Engineer: The starting design is a 63-residue minibinder against the TIR-like domain of the bacterial Thoeris protein ThsB.

Target: MNKQVFLSYVFEDIAYRDQIVDWYRKGLLGKWVPVFEKEDVRQGGDAAIRGHLRPILRDADAVLVLVGQDTHNRRWVNEEVHFLATSGKAILWTRIPNSTGGAPPELRSKAVVQFSPEEIRQALDSAR

Starting design: DDDDDDYFSLEIDFKSKGGKNTLTFSFLDANGKTAEEVVVDLDDDDNDAAWAEVRRLEAKLLA

How does it sit?

Analyst: It has no reliable position on the target. All structures and binding effects here are computed, not measured. Each new design is built on the best so far, the incumbent, and compared with it.

Engineer: Would swapping the incumbent for the binder's E11L variant improve our hit?

Analyst: No, a predicted setback. Leucine replaces an acid on the binder's first strand with a hydrocarbon. Neither version docks convincingly, so contacts cannot explain the drop.

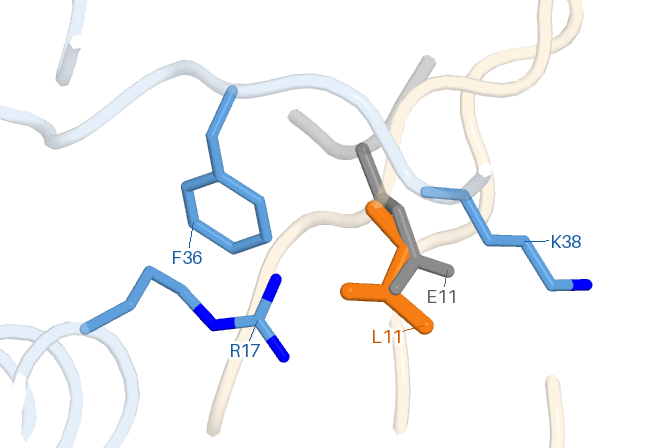
E11L near target R17, F36 and K38, with the old side chain gray, the new one orange and target residues blue. Each close-up shows one of several predicted models, with close polar atoms joined by dashes; the text goes by what most predictions agree on, which may be fewer bonds.

Engineer: If the incumbent acquires F8L, I12R, D13W and F14Y, which way does binding move?

Analyst: Downward, most likely. These substitutions rework the first strand, including a charge in place of hydrophobic I12. Placement stays uncertain, and none can be blamed individually.

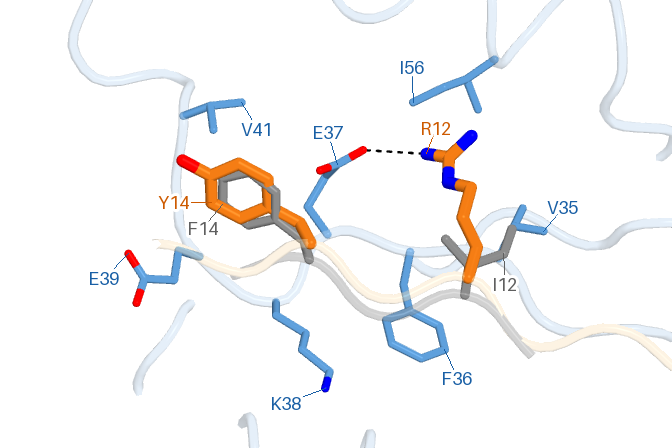
I12R and F14Y near target V35, F36, V41 and I56, with the old binder laid onto the new pose.

Engineer: Would you expect E11S, I12R, K17R and R55Y to loosen the binder's hold?

Analyst: Yes, the predicted hold loosens. The first strand trades an acid for serine and an isoleucine for arginine, while the helix gains an aromatic ring. No dependable interface emerges.

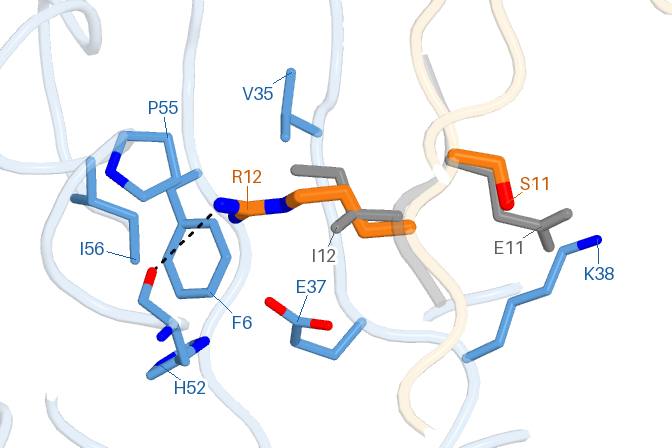
I12R and E11S near target V35, E37, K38 and I56.

Engineer: Is L23K bad news for binding?

Analyst: Yes, modelled binding suffers. Lysine puts a charge on the binder's second strand. That might disturb the fold, but without a settled pose this is only a guess.

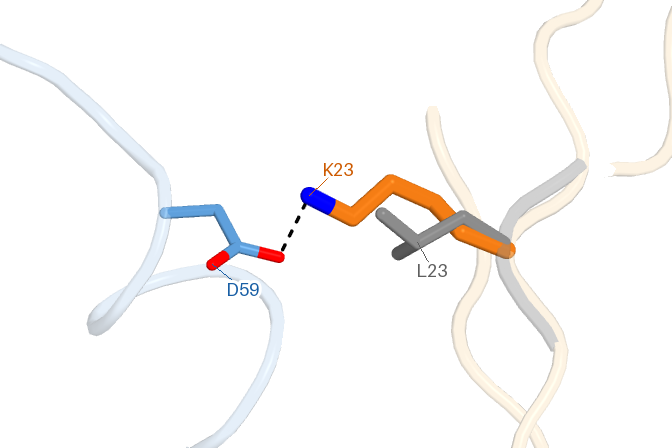
L23K near target D59, with the old binder laid onto the new pose.

Engineer: Would the design with E11R, N31Q, L61V and L62M be an improvement?

Analyst: No, it is a computed setback. It reverses a strand charge, lengthens a loop side chain and replaces two helix leucines, yet still finds no definite site.

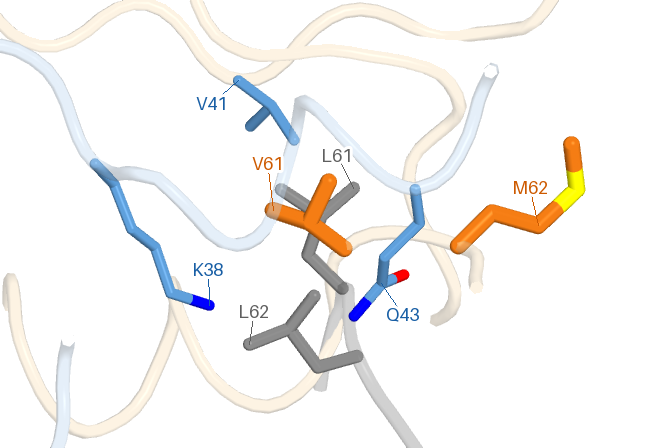
L62M and L61V near target K38, V41 and Q43, with the old binder laid onto the new pose.

Engineer: Suppose the incumbent takes L10E, E11A, S16D and L42E. Where does binding go?

Analyst: Down, in the prediction. An already acidic binder grows more acidic and loses two leucines. Its position remains unresolved, leaving the cause open.

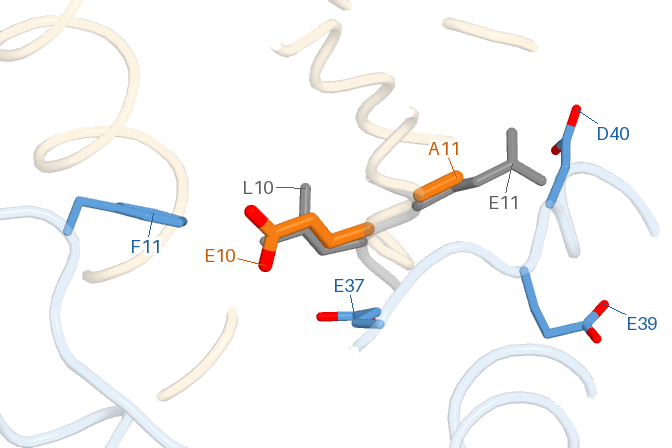
L10E and E11A near target F11, E37, E39 and D40, with the old binder laid onto the new pose.

Engineer: Should L10I, I12L, F14I and S16E weaken the grip?

Analyst: Yes, a weaker grip is expected. The first strand gets differently shaped hydrophobic side chains and another acid, with no trustworthy contacts before or after.

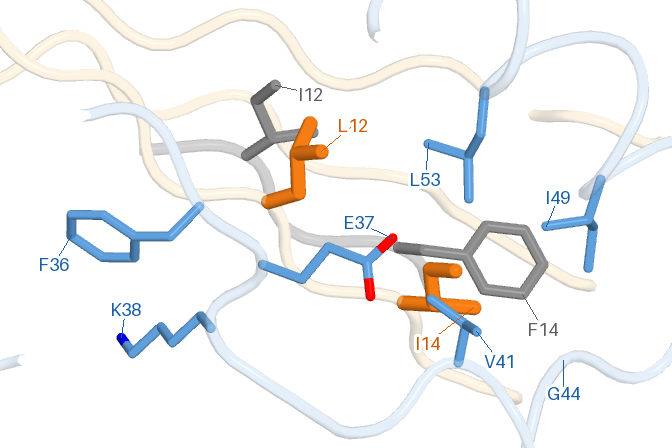
I12L and F14I near target F36, V41, I49 and L53.

Engineer: Does E58K spell trouble?

Analyst: No, good news: predicted binding rises, and a defined pose appears. K58, on the binder's helix, rests against target Q4 and forms a salt bridge with target D59. Glutamate would presumably repel that aspartate, so the charge reversal is a plausible explanation. In this pose, the binder's first strand runs alongside the target strand carrying F36. This design becomes the incumbent.

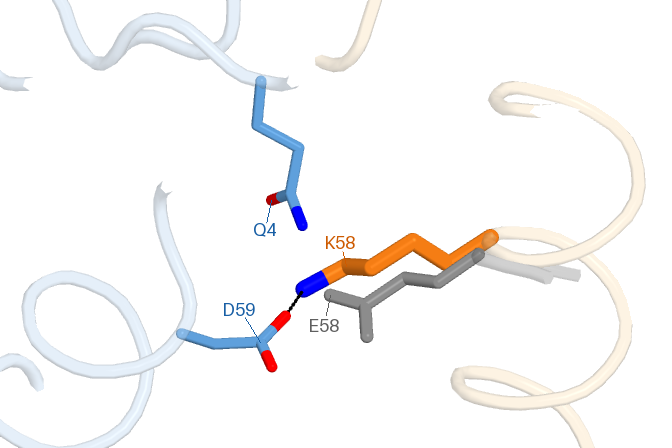
E58K with target Q4 and D59.

Engineer: Would switching to F8L, E11R, L61V and L62R improve our hit?

Analyst: No, a large predicted setback, and the pose is lost. In the incumbent, binder F8 lies against target Y24, and binder E11 against target F36 and K38. Binder L61 and L62 hydrogen-bond to target N2 and cover target V33. Arginine at 11 may repel that lysine, and arginine at 62 may suit the valine poorly, but neither is tested alone.

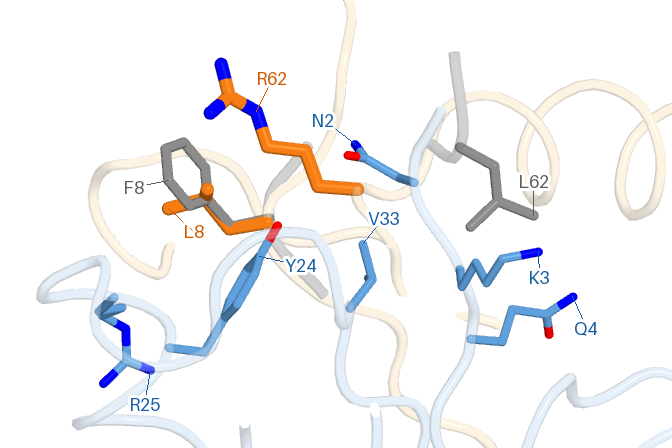
L62R and F8L near target N2, Q4, Y24 and V33, with the variant laid onto the earlier pose.

Engineer: With D6K, F14Y, A30E and A63Q added, which direction does binding take?

Analyst: Sharply upward, by prediction. Binder Y14 keeps the phenylalanine's packing on target I49 and H52 but leaves target V41. Binder K6 now grazes target N2 and Y24. Binder E30, like the alanine, only brushes target R25, though their charges are complementary, and binder Q63 gives up a hydrogen bond to target N2.

Elsewhere, binder F8 gains target R25 and binder S9 gains target F36, while binder L62 loses target V33. These modest shifts do not clearly explain so large a gain. All four substitutions carry forward in the new incumbent.

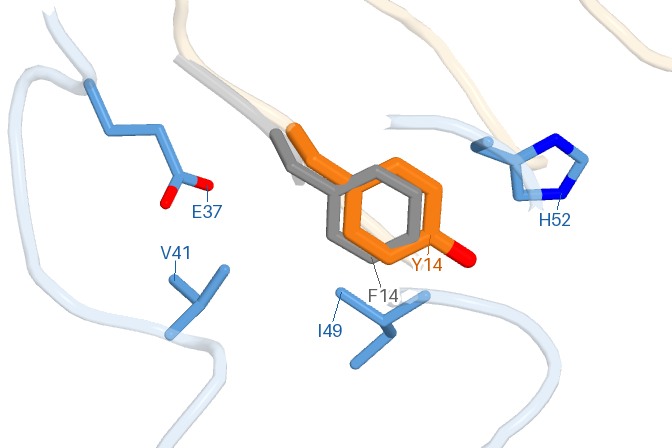
F14Y with target E37, V41, I49 and H52.

Engineer: Would you expect K6Y, I12R, K58E and Q63M to loosen the hold?

Analyst: Yes, severely in the model, with no stable placement left. Binder I12 normally pairs its backbone with target F36 and K38 and sets its side chain on target I56, a hydrophobic neighbor ill suited to arginine. K58E also removes the salt bridge to target D59. Either seems a likelier cause than the substitutions at the lightly touching positions 6 and 63.

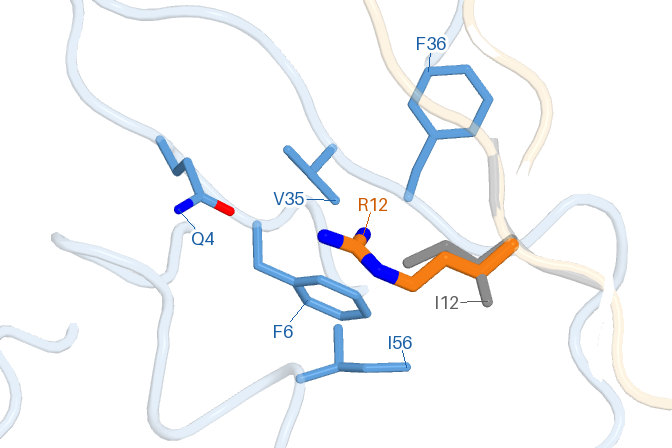
I12R near target V35, F36 and I56, with the variant laid onto the earlier pose.

Engineer: Are K6E, L10A, I12V and Y14F bad news?

Analyst: Yes, predicted binding suffers badly, and the docking becomes unreliable. The incumbent's L10 makes backbone hydrogen bonds with target P34 and F36 and packs against target V35. Shrinking both L10 and I12 probably leaves the hydrophobic face of the binder strand underfilled. The set also undoes two changes from the previous gain, the positive charge at 6 and the hydroxyl at 14, so the cause is not isolated.

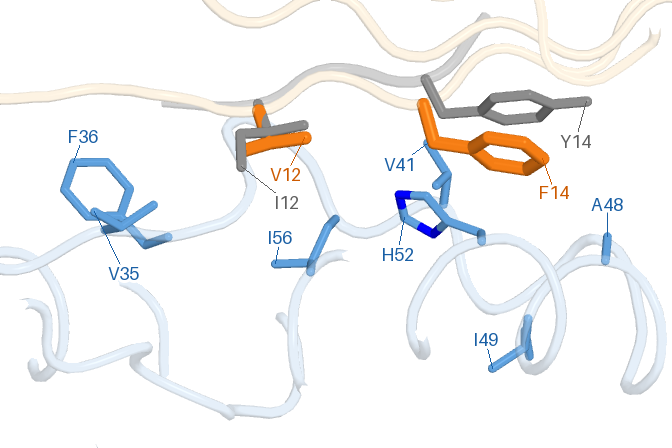
I12V and Y14F near target V35, I49, H52 and I56.

Engineer: Would a design carrying F8V, Y14S, L28R and L61Q serve us better?

Analyst: No, a major computed setback that leaves the binder without a clear site. Valine shrinks the side chain facing target Y24 and R25, and serine removes the ring lying on target I49 and H52. Glutamine makes the contact with target V33 polar, while arginine replaces a leucine that skims target F36. Lost hydrophobic packing is a reasonable inference, though I cannot say which loss matters.

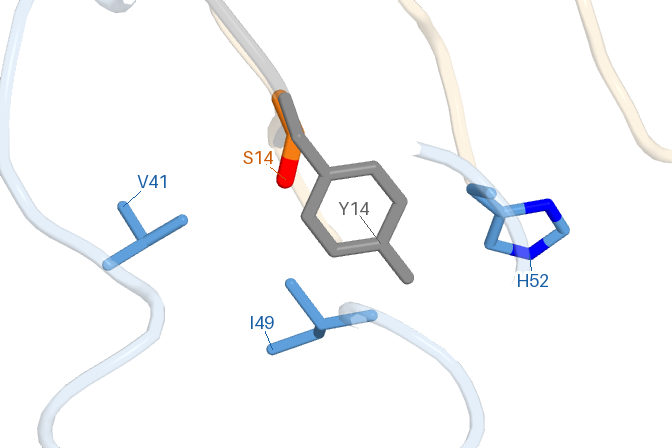
Y14S near target V41, I49 and H52, with the variant laid onto the earlier pose.

Engineer: If the incumbent acquires F8V, S9A, N21P and D45P, how does binding respond?

Analyst: It most likely rises. Binder V8 still meets target Y24 and R25, so an aromatic ring is not essential there. Binder A9 keeps target F36 and exchanges target P34 for V21; a small nonpolar side chain may suit that spot better than serine. Binder positions 21 and 45 have no lasting target contact before or after, though proline could stiffen the backbone. The gain belongs to the set, and this design is now the incumbent.

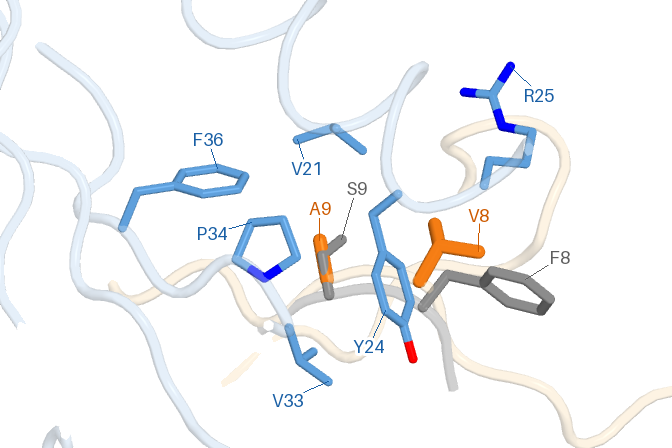
F8V and S9A with target V21, Y24, R25 and F36.

Engineer: Do L10I, E11D, D13A and Y14H slacken the hold?

Analyst: Yes, the predicted hold slackens greatly and the pose dissolves. All four sit on the binder's pairing strand. Isoleucine changes the shape presented to target V35. E11D shortens one acid beside target K38 and D13A removes the other, while histidine offers target H52 a smaller ring. Individually modest changes may add up here.

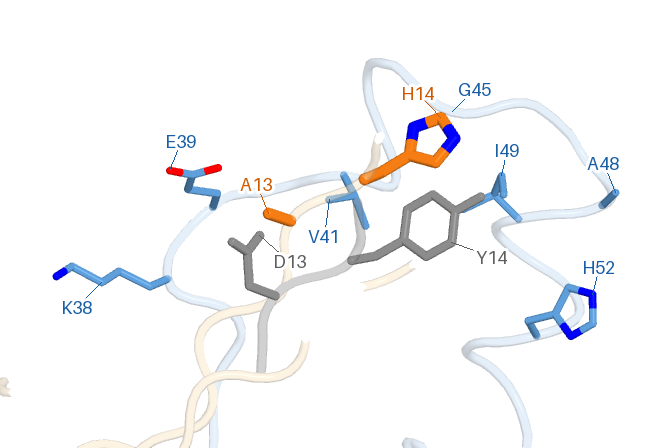
Y14H and D13A near target K38, V41, I49 and H52.

Engineer: Is there harm in Y7H, E30N, L42Y and Q63K?

Analyst: Yes, modelled binding drops, although the pose survives. These are all binder loop positions. H7 loses the tyrosine's light touch on target Y24, and Y42 only grazes target H52 where leucine packs against it. In the incumbent, binder E30 and Q63 make backbone-mediated hydrogen bonds to target R25 and N2, respectively; both fade to faint contact. The edges of the interface seem to contribute too.

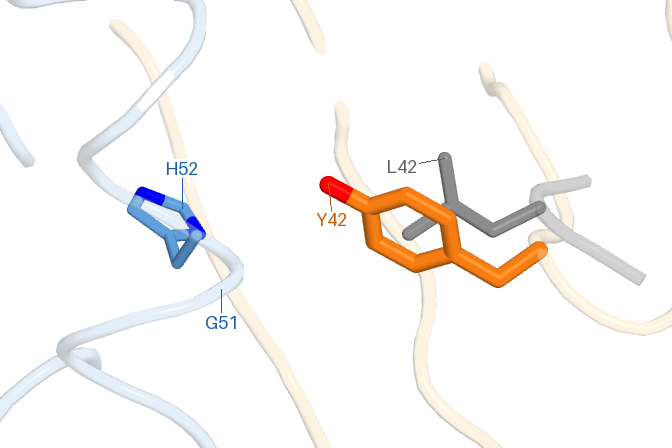
L42Y with target G51 and H52.

Engineer: Would trading the incumbent for E11M, I12V, D13V and L62F improve things?

Analyst: No, the prediction is a heavy setback, with no credible pose. The binder loses both acids next to target K38 and shortens the side chain on target I56. A rigid ring also replaces the leucine nestled against target N2, K3 and Q4. Lost charge pairing and poorer fit could both contribute.

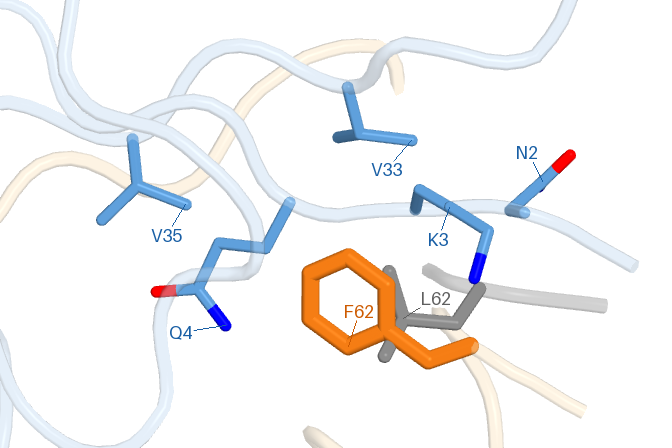
L62F near target N2, K3, Q4 and V33.

Engineer: And if the incumbent picks up D44S, which way does binding move?

Analyst: Probably nowhere; it stays about flat. Neither aspartate nor serine in this binder loop touches the target consistently, which fits the indifference. The incumbent keeps D44.

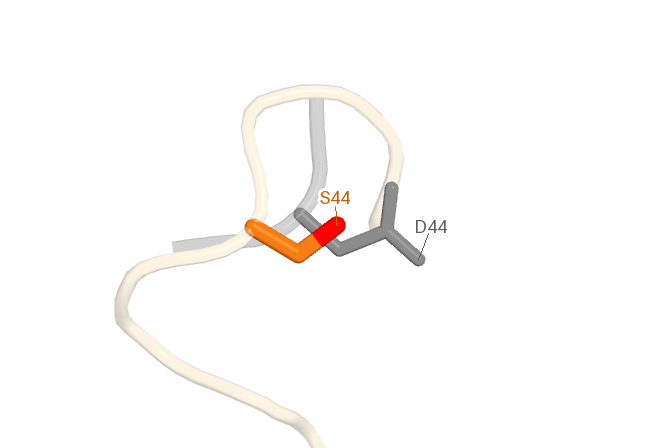
D44S, with no target residue close enough to be drawn.

Engineer: Would you expect A9K to loosen the hold?

Analyst: Yes, it loosens drastically in the prediction, and the binder no longer settles in place. This substitution stands alone, so the loss is its own. Binder A9 tucks against target V21 and F36. Serine also fits at this position, which suggests that lysine is too long, and too charged, for that hydrophobic space.

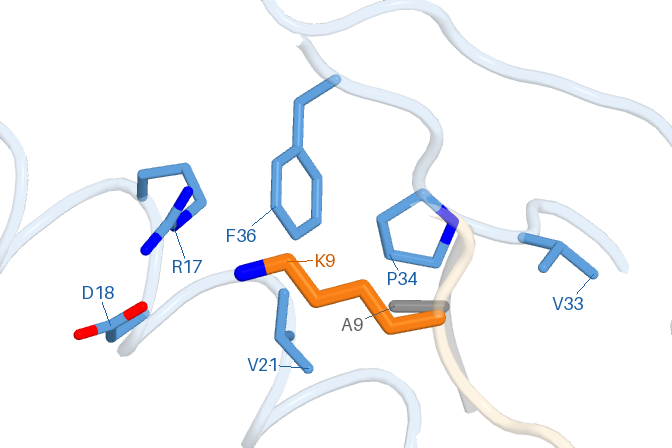
A9K near target R17, V21 and F36, with the variant laid onto the earlier pose.

Engineer: Which design comes out best overall?

Analyst: The incumbent, with D6K, F8V, S9A, F14Y, N21P, A30E, D45P, E58K and A63Q. It is predicted to bind far better than the start, with a confidently modelled interface.

Final design: DDDDDKYVALEIDYKSKGGKPTLTFSFLDENGKTAEEVVVDLDDPDNDAAWAEVRRLKAKLLQ

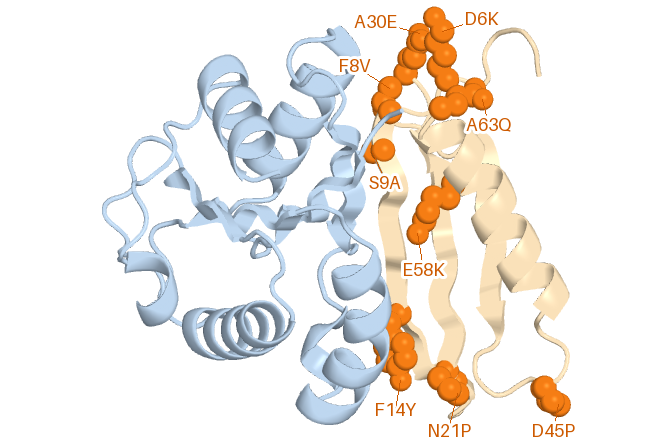
The final complex, target pale blue and binder pale orange, with side chains that differ from the start as orange spheres.

Engineer: So what does this target want from a binder?

Analyst: The predictions favor a strand that pairs with the target backbone at P34, F36 and K38, through binder L10 and I12, whose hydrophobic side chains cover target V35 and I56. Along that strand, they favor valine at 8 against target Y24 and R25, a small residue at 9 against target V21 and F36, acids at 11 and 13 beside target K38, and tyrosine at 14 on target H52.

On the binder's helix, they favor a positive charge at 58 opposite target D59, and leucines at 61 and 62 against target V33 and the target's N-terminus. In the loops, binder E30, L42 and Q63 add support at target R25, H52 and N2, respectively.

The clearest things to avoid are an acid at binder position 58 and a long, charged side chain at 9, both tested singly. Shrinking or charging the hydrophobic residues at 10 and 12, or removing the acids near target K38, also looks unfavorable, though that evidence comes from combined substitutions.